# Side-chain swaps in a minibinder against an ester cyclase

A phenylalanine one residue from the end of the chain is the landmark of this site on an ester cyclase from a Solirubrobacterales bacterium. All structures and binding changes below were computed, and none was checked by experiment.

Target sequence: MSSTINSSIDVALRTQLDYYGEGRYDLAEEVVTADYVDHEAPPGTPAGPEGANAVLRWLRGAFNDLSYQVKDAFGDGDRVAIRLITRGTHTGEFMGKPATGRSFEMEAIHLYRIENGRVAEHWAKRDDLALAHQIGLFE

Starting 69-residue minibinder: NKKKKKKRLAYFVMQMKMVLGDGSGSYKLVEELAKKGKSPKEILKIVEENFDFPEEIIKLMRSAVKLVE

The predicted pose of the binder on its target:
């Protein structure tokens, strides 16, 4: 296994767990590139660390205890996939729904492209309907 | 008032992504109509006219409109 594959996995895990999982806004410039693109971000989200922090603020504004449990992680070159369980409590407004106090558990796969030791791109496939059902989003 | 409409539209688009999936033709139509400034009600009407959905999906889409009204 090349050190590039191991290094890319470490970068992605740091971003997912330290940055997103601990709400470390101060890490944004260390973990994402200046031109970083989050393909999952709401329309109009800026590129780079500013956009990453906007997404993190939005997520933790809705779920102040957001956490991740890694189930699987692997990489090939500059690409890393992480399968994980996302957990949170609906403590703030989310997509028009006021806080319900309900908890959720949602499986997701996150895909990262690594460039020069930082995340350059992010995609995800999430079980969003499971989240919506558990917090009563559409009730 | 204009800021409120943009926020409601953004929420609606994200909710429709959850319901329809971002790889679907119906969601692509939602995105296009939202860029043109159509309201959630207008978007739902047009999307329902252009695609066949199971009744369960129709109910979720209608709930999404109500949530952002």
């Amino acid at each position: 296994m090349s050190s590039t594959i191991n290094s890319s996995i470490d970068v992605a895990l740091r971003t997912q767990l330290d940055y997103y999982g601990e709400g470390r806004y101060d890490l944004a410039e260390e973990v994402v590139t200046a031109d970083y693109v989050d393909h999952e971000a709401p329309p109009g989200t800026p590129a780079g660390p500013e956009g990453a922090n906007a997404v993190l603020r939005w997520l933790r504004g809705a779920f102040n205890d957001l956490s991740y449990q890694v189930k699987d992680a692997f990489g090939d070159g500059d690409r890393v996939a992480i399968r994980l369980i996302t957990r949170g409590t609906h403590t703030g407004e989310f997509m028009g729904k006021p806080a319900t106090g309900r908890s959720f558990e949602m499986e997701a796969i996150h895909l990262y492209r690594i460039e020069n030791g930082r995340v350059a791109e992010h995609w995800a496939k999430r079980d969003d309907l499971a989240l919506a059902h558990q917090i009563g989003l559409f009730e | 008032n204009k800021k409120k409409k943009k926020k409601r539209l953004a929420y609606f688009v994200m909710q429709m992504k959850m319901v329809l999936g971002d790889g679907s033709g119906s969601y692509k139509l939602v995105e296009e109509l939202a860029k043109k400034g159509k309201s959630p009600k207008e978007i739902l009407k047009i999307v329902e006219e252009n695609f066949d959905f199971p009744e369960e999906i129709i109910k979720l889409m209608r709930s999404a409109v109500k949530l952002v009204e």

In the starting model, that phenylalanine, target Phe138, met side chains from the binder's first and fourth helices. Helix 1 also lay against the target loop carrying Met95, while binder Lys17 and Asp22 formed salt bridges with the target.

## Trial 1: tyrosine 11 to valine, methionine 18 to asparagine

One would expect the variant with tyrosine 11 to valine and methionine 18 to asparagine to bind far more weakly than the starting design. On helix 1, Tyr11 had touched target Met95 and Gly96, and Met18 had reached target Met95, Asp128 and Leu137. The variant could not be placed reliably. Shortening both side chains may have cost packing, but neither swap could be blamed alone.

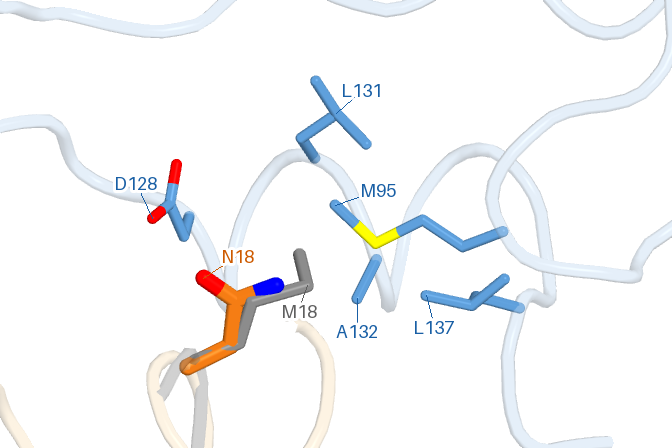
Methionine 18 to asparagine, overlaid on the earlier pose near target Met95, Asp128 and Leu137, with the old side chain gray, the new one orange and target residues blue. The close-ups each come from a single predicted structure, whose polar contacts are dashed; some don't hold up in repeat predictions, and the text doesn't count them.

## Trial 2: valine 19 to tyrosine

Predicted affinity following valine 19 to tyrosine turned out far lower. Val19, on helix 1, had rested against target Phe138. No trustworthy pose emerged, so crowding by the larger ring was only a plausible explanation.

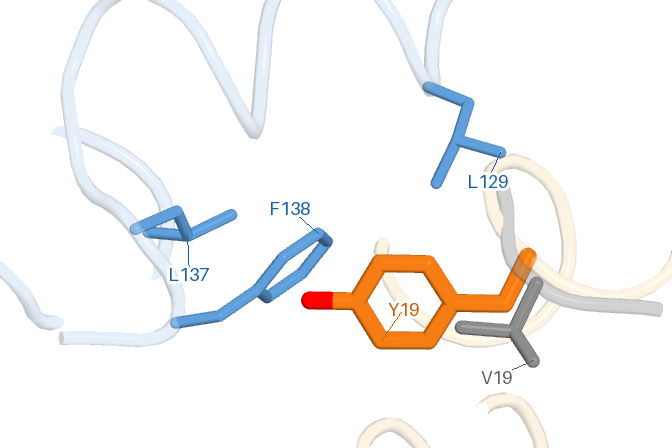
Valine 19 to tyrosine beside target Leu129, Leu137 and Phe138.

## Trial 3: tyrosine 11 to arginine

Edited by tyrosine 11 to arginine, the binder was predicted to bind about as strongly as before. Arg11 kept the contacts with target Met95 and Gly96 and added a salt bridge to target Glu93. Such pairs often gain little because both charges must shed water, which may have applied here. The swap was not kept.

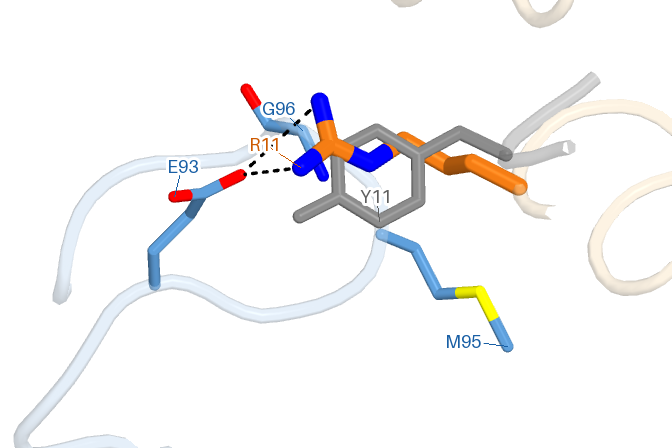
Tyrosine 11 to arginine beside target Glu93, Met95 and Gly96.

## Trial 4: leucine 67 to phenylalanine

With leucine 67 to phenylalanine, the design ranked far below the running best in predicted binding. Leu67, on helix 4, had nestled against target Lys97 and Leu137. A rigid ring may have fitted poorly there, though the modelled complex was too uncertain to show it.

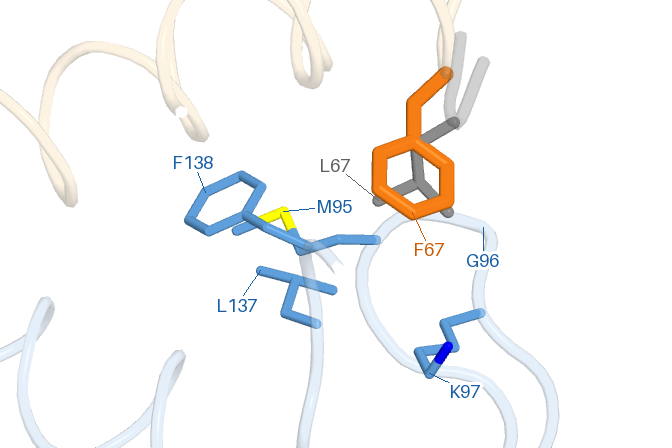
Leucine 67 to phenylalanine near target Lys97, Leu137 and Phe138.

## Trial 5: lysine 17 to asparagine, aspartate 22 to tyrosine

Incorporating lysine 17 to asparagine and aspartate 22 to tyrosine was predicted to reduce affinity. Lys17 on helix 1 had paired with target Glu40, and Asp22 in the following loop with target Lys125. Each also sat near a like charge, target Arg126 and Glu40 respectively. Losing both bridges perhaps outweighed any relief from repulsion, but there was no dependable pose to inspect.

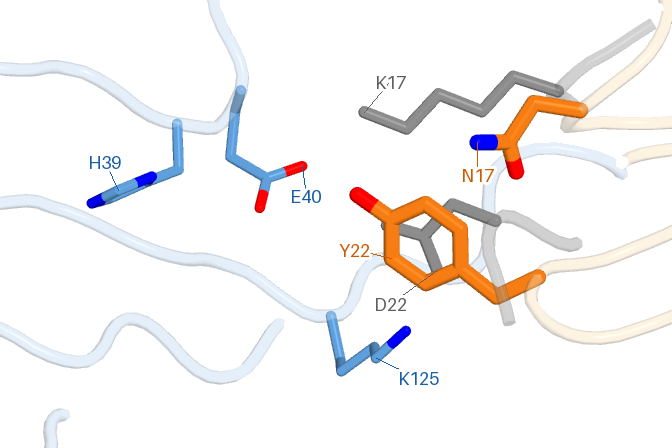
Lysine 17 to asparagine and aspartate 22 to tyrosine near target His39, Glu40 and Lys125.

## Trial 6: tyrosine 11 to tryptophan

One would expect the tyrosine 11 to tryptophan variant to bind about as tightly as the running best. Binder Trp11 stayed on target Met95 but let go of Gly96. Extra aromatic surface apparently bought nothing, and the starting design remained the running best.

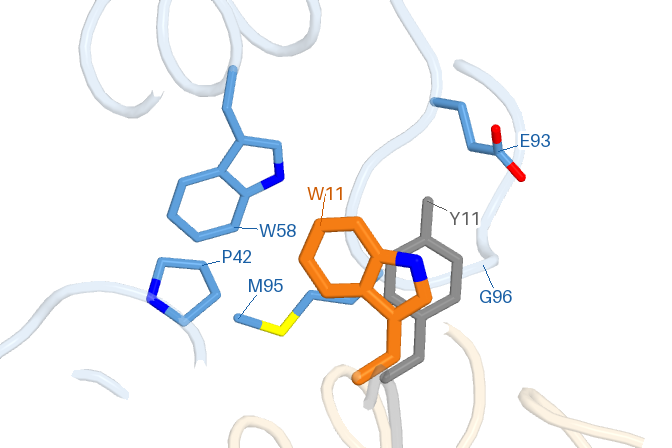
Tyrosine 11 to tryptophan with target Trp58, Met95 and Gly96.

## Trial 7: tyrosine 11 to asparagine

Computed affinity following tyrosine 11 to asparagine turned out higher. Asn11 still touched target Met95, though no longer Gly96, and binder Met14 picked up target Pro43. A small polar amide may have suited this spot while leaving its neighbours room to settle. The swap was carried forward.

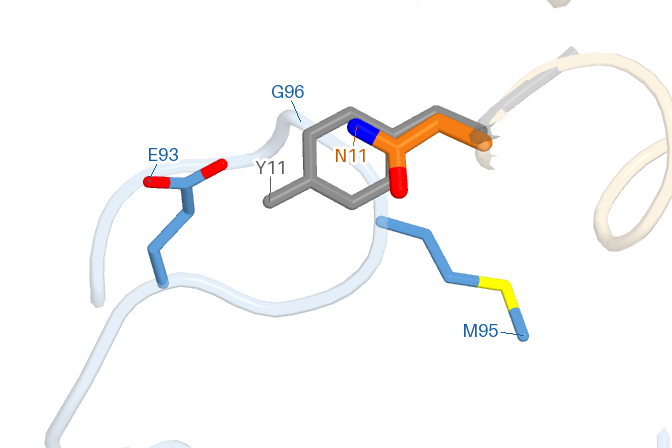
Tyrosine 11 to asparagine beside target Glu93, Met95 and Gly96.

## Trial 8: glutamine 15 to methionine

Once edited by glutamine 15 to methionine, the binder was predicted to bind far more strongly. Gln15, on helix 1, had lain against target Met95 and Phe138 and hydrogen-bonded to the Met95 backbone. Met15 gave up that bond, kept both packing partners and added target Leu137. Nearby, binder Met18 traded target Met95 and Leu137 for Phe94.

Among such greasy neighbours, a flexible nonpolar chain was probably worth more than an amide and its hydrogen bond. This variant became the running best.

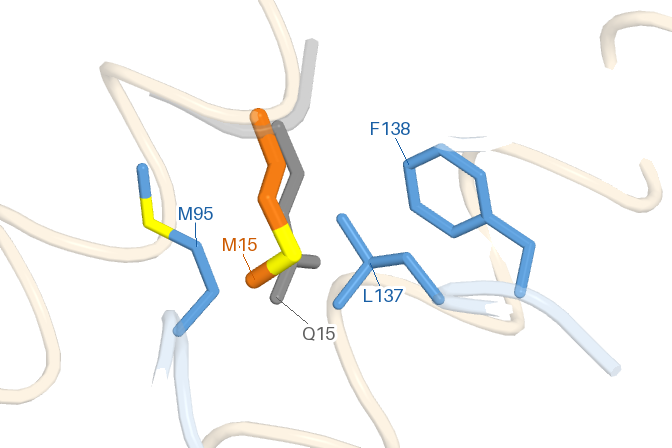
Glutamine 15 to methionine among target Met95, Leu137 and Phe138.

## Trial 9: asparagine 11 to isoleucine

With asparagine 11 to isoleucine, the design fell far below the running best in modelled binding. Ile11 touched target Met95 just as Asn11 had, but binder Met14, Met15 and Leu67 lost their respective contacts with target Pro43, Leu137 and Lys97. The branched, nonpolar side chain may have disturbed how the helices sat.

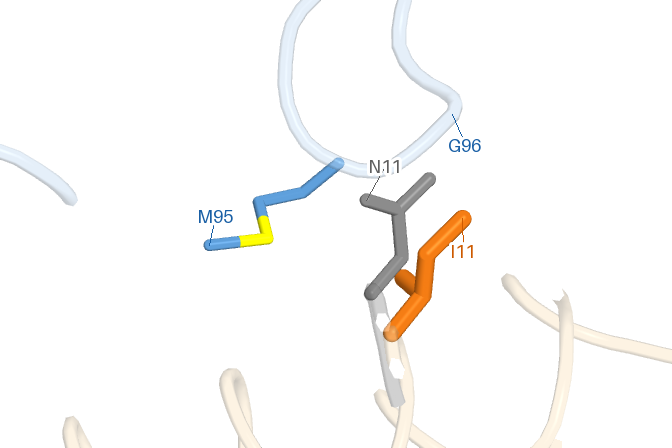
Asparagine 11 to isoleucine next to target Met95 and Gly96.

## Trial 10: leucine 60 to glutamate, serine 63 to alanine

Incorporating leucine 60 to glutamate and serine 63 to alanine was predicted to boost affinity. Both helix 4 positions stayed against target Phe138, and Glu60 added a hydrogen bond to target His133. Binder Met14 exchanged target Pro43 for Trp58, and binder Lys17 and Asp22 no longer sat close to like charges.

The new bond could have helped, as could alanine's nonpolar, helix-friendly character, but their effects were not separated. Both swaps joined the running best.

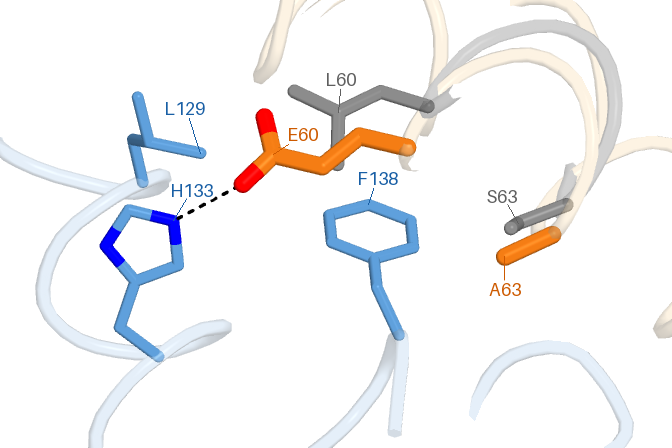
Leucine 60 to glutamate and serine 63 to alanine near target Leu129, His133 and Phe138.

## Trial 11: aspartate 22 to tyrosine, glutamate 60 to phenylalanine

One would expect the variant with aspartate 22 to tyrosine and glutamate 60 to phenylalanine to bind far more weakly than the running best. Tyr22 only grazed target Lys125, where aspartate had made a salt bridge. Phe60 still met target Phe138 but lacked the hydrogen bond to His133. Either polar loss, or both, could have been responsible.

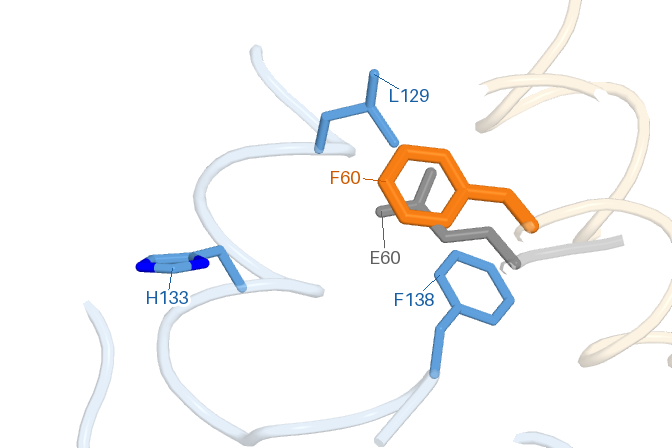
Glutamate 60 to phenylalanine near target Leu129, His133 and Phe138.

## Trial 12: alanine 63 to serine, leucine 67 to alanine

Predicted affinity following alanine 63 to serine and leucine 67 to alanine came out far lower. Ser63 remained on target Phe138, whereas Ala67 lost target Lys97 and scarcely reached Leu137. Binder Glu60 also slipped off target Phe138. Lost leucine packing was a plausible cause, although the return to serine may have contributed.

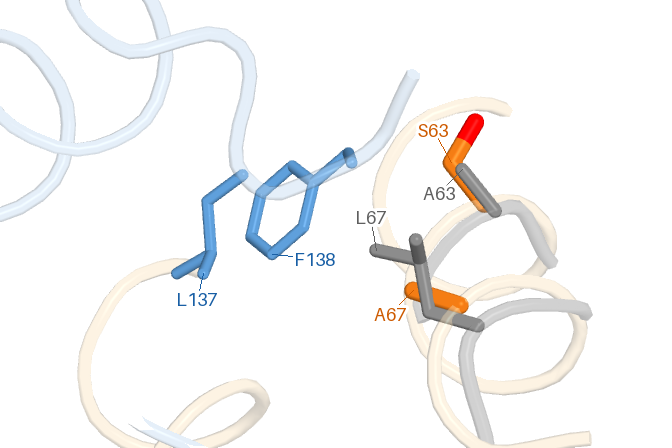
Alanine 63 to serine and leucine 67 to alanine by target Leu137 and Phe138, with the old binder overlaid on the new pose.

## Trial 13: methionine 15 to valine, methionine 18 to tryptophan

Edited by methionine 15 to valine and methionine 18 to tryptophan, the binder was expected to bind far less strongly. Val15 kept target Met95 and Phe138 but fell short of Leu137. Trp18 retained target Phe94 and Asp128, added Met95 and Leu137, and hydrogen-bonded to Asp128. Too little reach at 15 or too much bulk at 18 may have outweighed those gains.

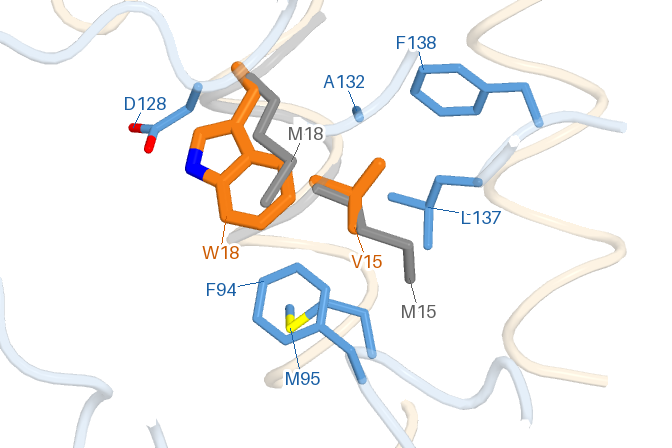
Methionine 15 to valine and methionine 18 to tryptophan among target Phe94, Met95, Asp128, Leu137 and Phe138.

## Trial 14: asparagine 11 to phenylalanine

With asparagine 11 to phenylalanine, the design ranked far below the running best in computed binding. Phe11 kept target Met95 and added Trp58, so the contacts did not explain the drop. Polarity may have mattered: asparagine, tyrosine, arginine and tryptophan side chains can all hydrogen-bond, unlike isoleucine and phenylalanine, though those two were tested in later designs.

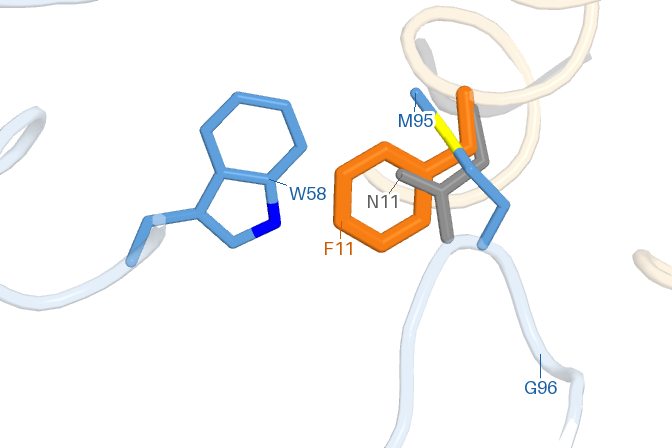
Asparagine 11 to phenylalanine with target Trp58, Met95 and Gly96.

## Trial 15: methionine 18 to tyrosine

Incorporating methionine 18 to tyrosine was predicted to reduce affinity sharply. Tyr18 held on to target Phe94 and Asp128 and gained Met95, while binder Met14 moved from target Trp58 to Pro43. The stiff ring perhaps could not follow a surface that flexible methionine could.

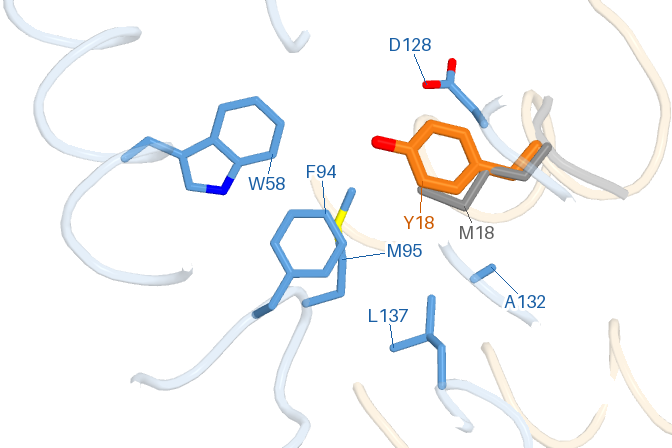
Methionine 18 to tyrosine among target Trp58, Phe94, Met95 and Asp128.

## Trial 16: valine 19 to tyrosine

One would expect valine 19 to tyrosine, now made in the updated running best, to leave binding far weaker. This time a pose was available, with Tyr19 touching target Leu129 as well as Phe138, and binder Val13 and Met14 meeting target Pro43. Those gains offered no direct explanation, but the ring may have nudged helix 1 into a poorer fit.

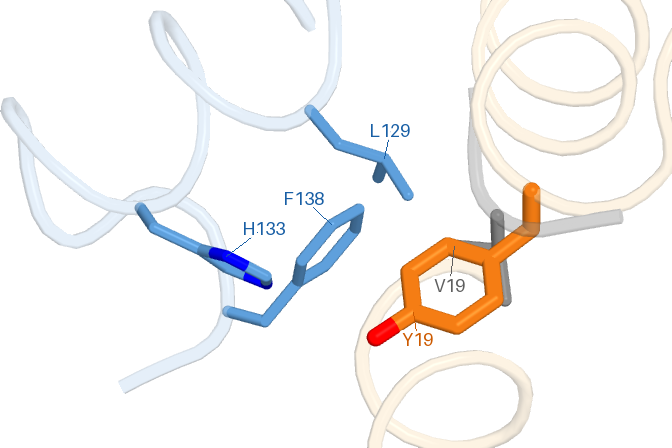
Valine 19 to tyrosine beside target Leu129, His133 and Phe138.

## Trial 17: leucine 67 to phenylalanine

Modelled affinity following leucine 67 to phenylalanine turned out far lower than that of the running best. Leu67 had again been lying against target Lys97 and Leu137, and again the variant had no reliable placement. The same result in two backgrounds suggested that shape mattered here as well as hydrophobicity.

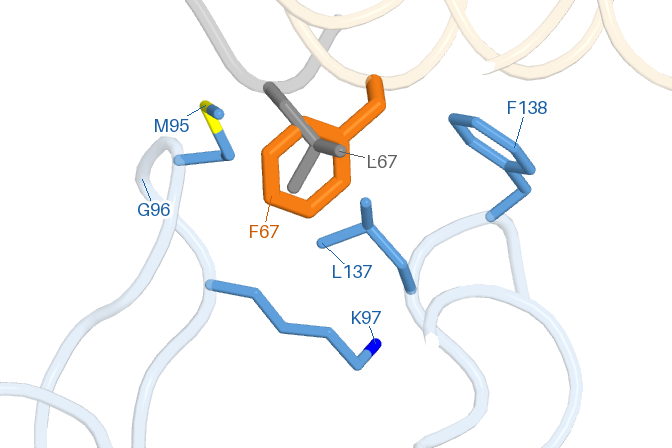
Leucine 67 to phenylalanine near target Met95, Lys97 and Leu137.

## The resulting design and what the target favored

The best design came from trial 10 and was predicted to bind far better than the start, with a confidently modelled interface. It carried tyrosine 11 to asparagine, glutamine 15 to methionine, leucine 60 to glutamate and serine 63 to alanine.

Final sequence: NKKKKKKRLANFVMMMKMVLGDGSGSYKLVEELAKKGKSPKEILKIVEENFDFPEEIIKEMRAAVKLVE

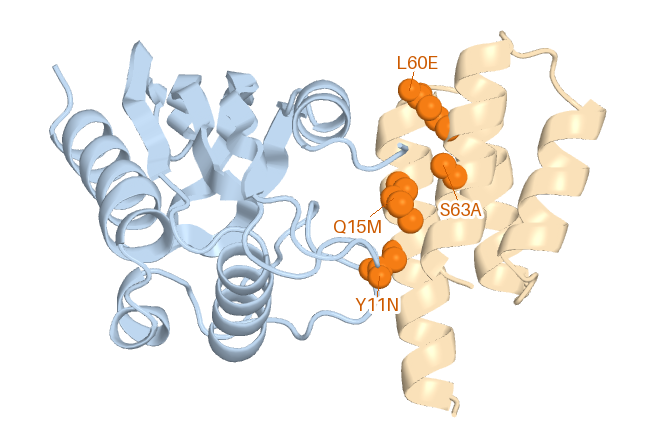
The whole final complex, with the target pale blue, the binder pale orange and side chains that differ from the start as orange spheres.

The predictions favored a core of nonpolar, nonaromatic binder side chains. Met15 spanned target Met95, Leu137 and Phe138, compact Val19 and Ala63 lay against target Phe138, and Leu67 covered target Lys97 and Leu137. Flexible Met18 fitted against target Phe94 and Asp128. Binder Ala10 and Met14, never varied, extended the interface toward target Pro42, Pro43 and Trp58.

Around that core, the favored binder residues were polar: a small Asn11 beside target Met95, Glu60 bonded to target His133, and Lys17 and Asp22 paired with target Glu40 and Lys125. Support for those three charges and for Ala63 came only from paired swaps, so it was less secure.

The predictions argued against aromatic rings at binder positions 18, 19 and 67 and purely hydrophobic side chains at 11. Less directly, they also disfavored shortening 15, 18 or 67 and removing the salt bridges. Several variants added contacts yet fared far worse, so matching size and polarity to each spot appeared to matter more than touching more of the target.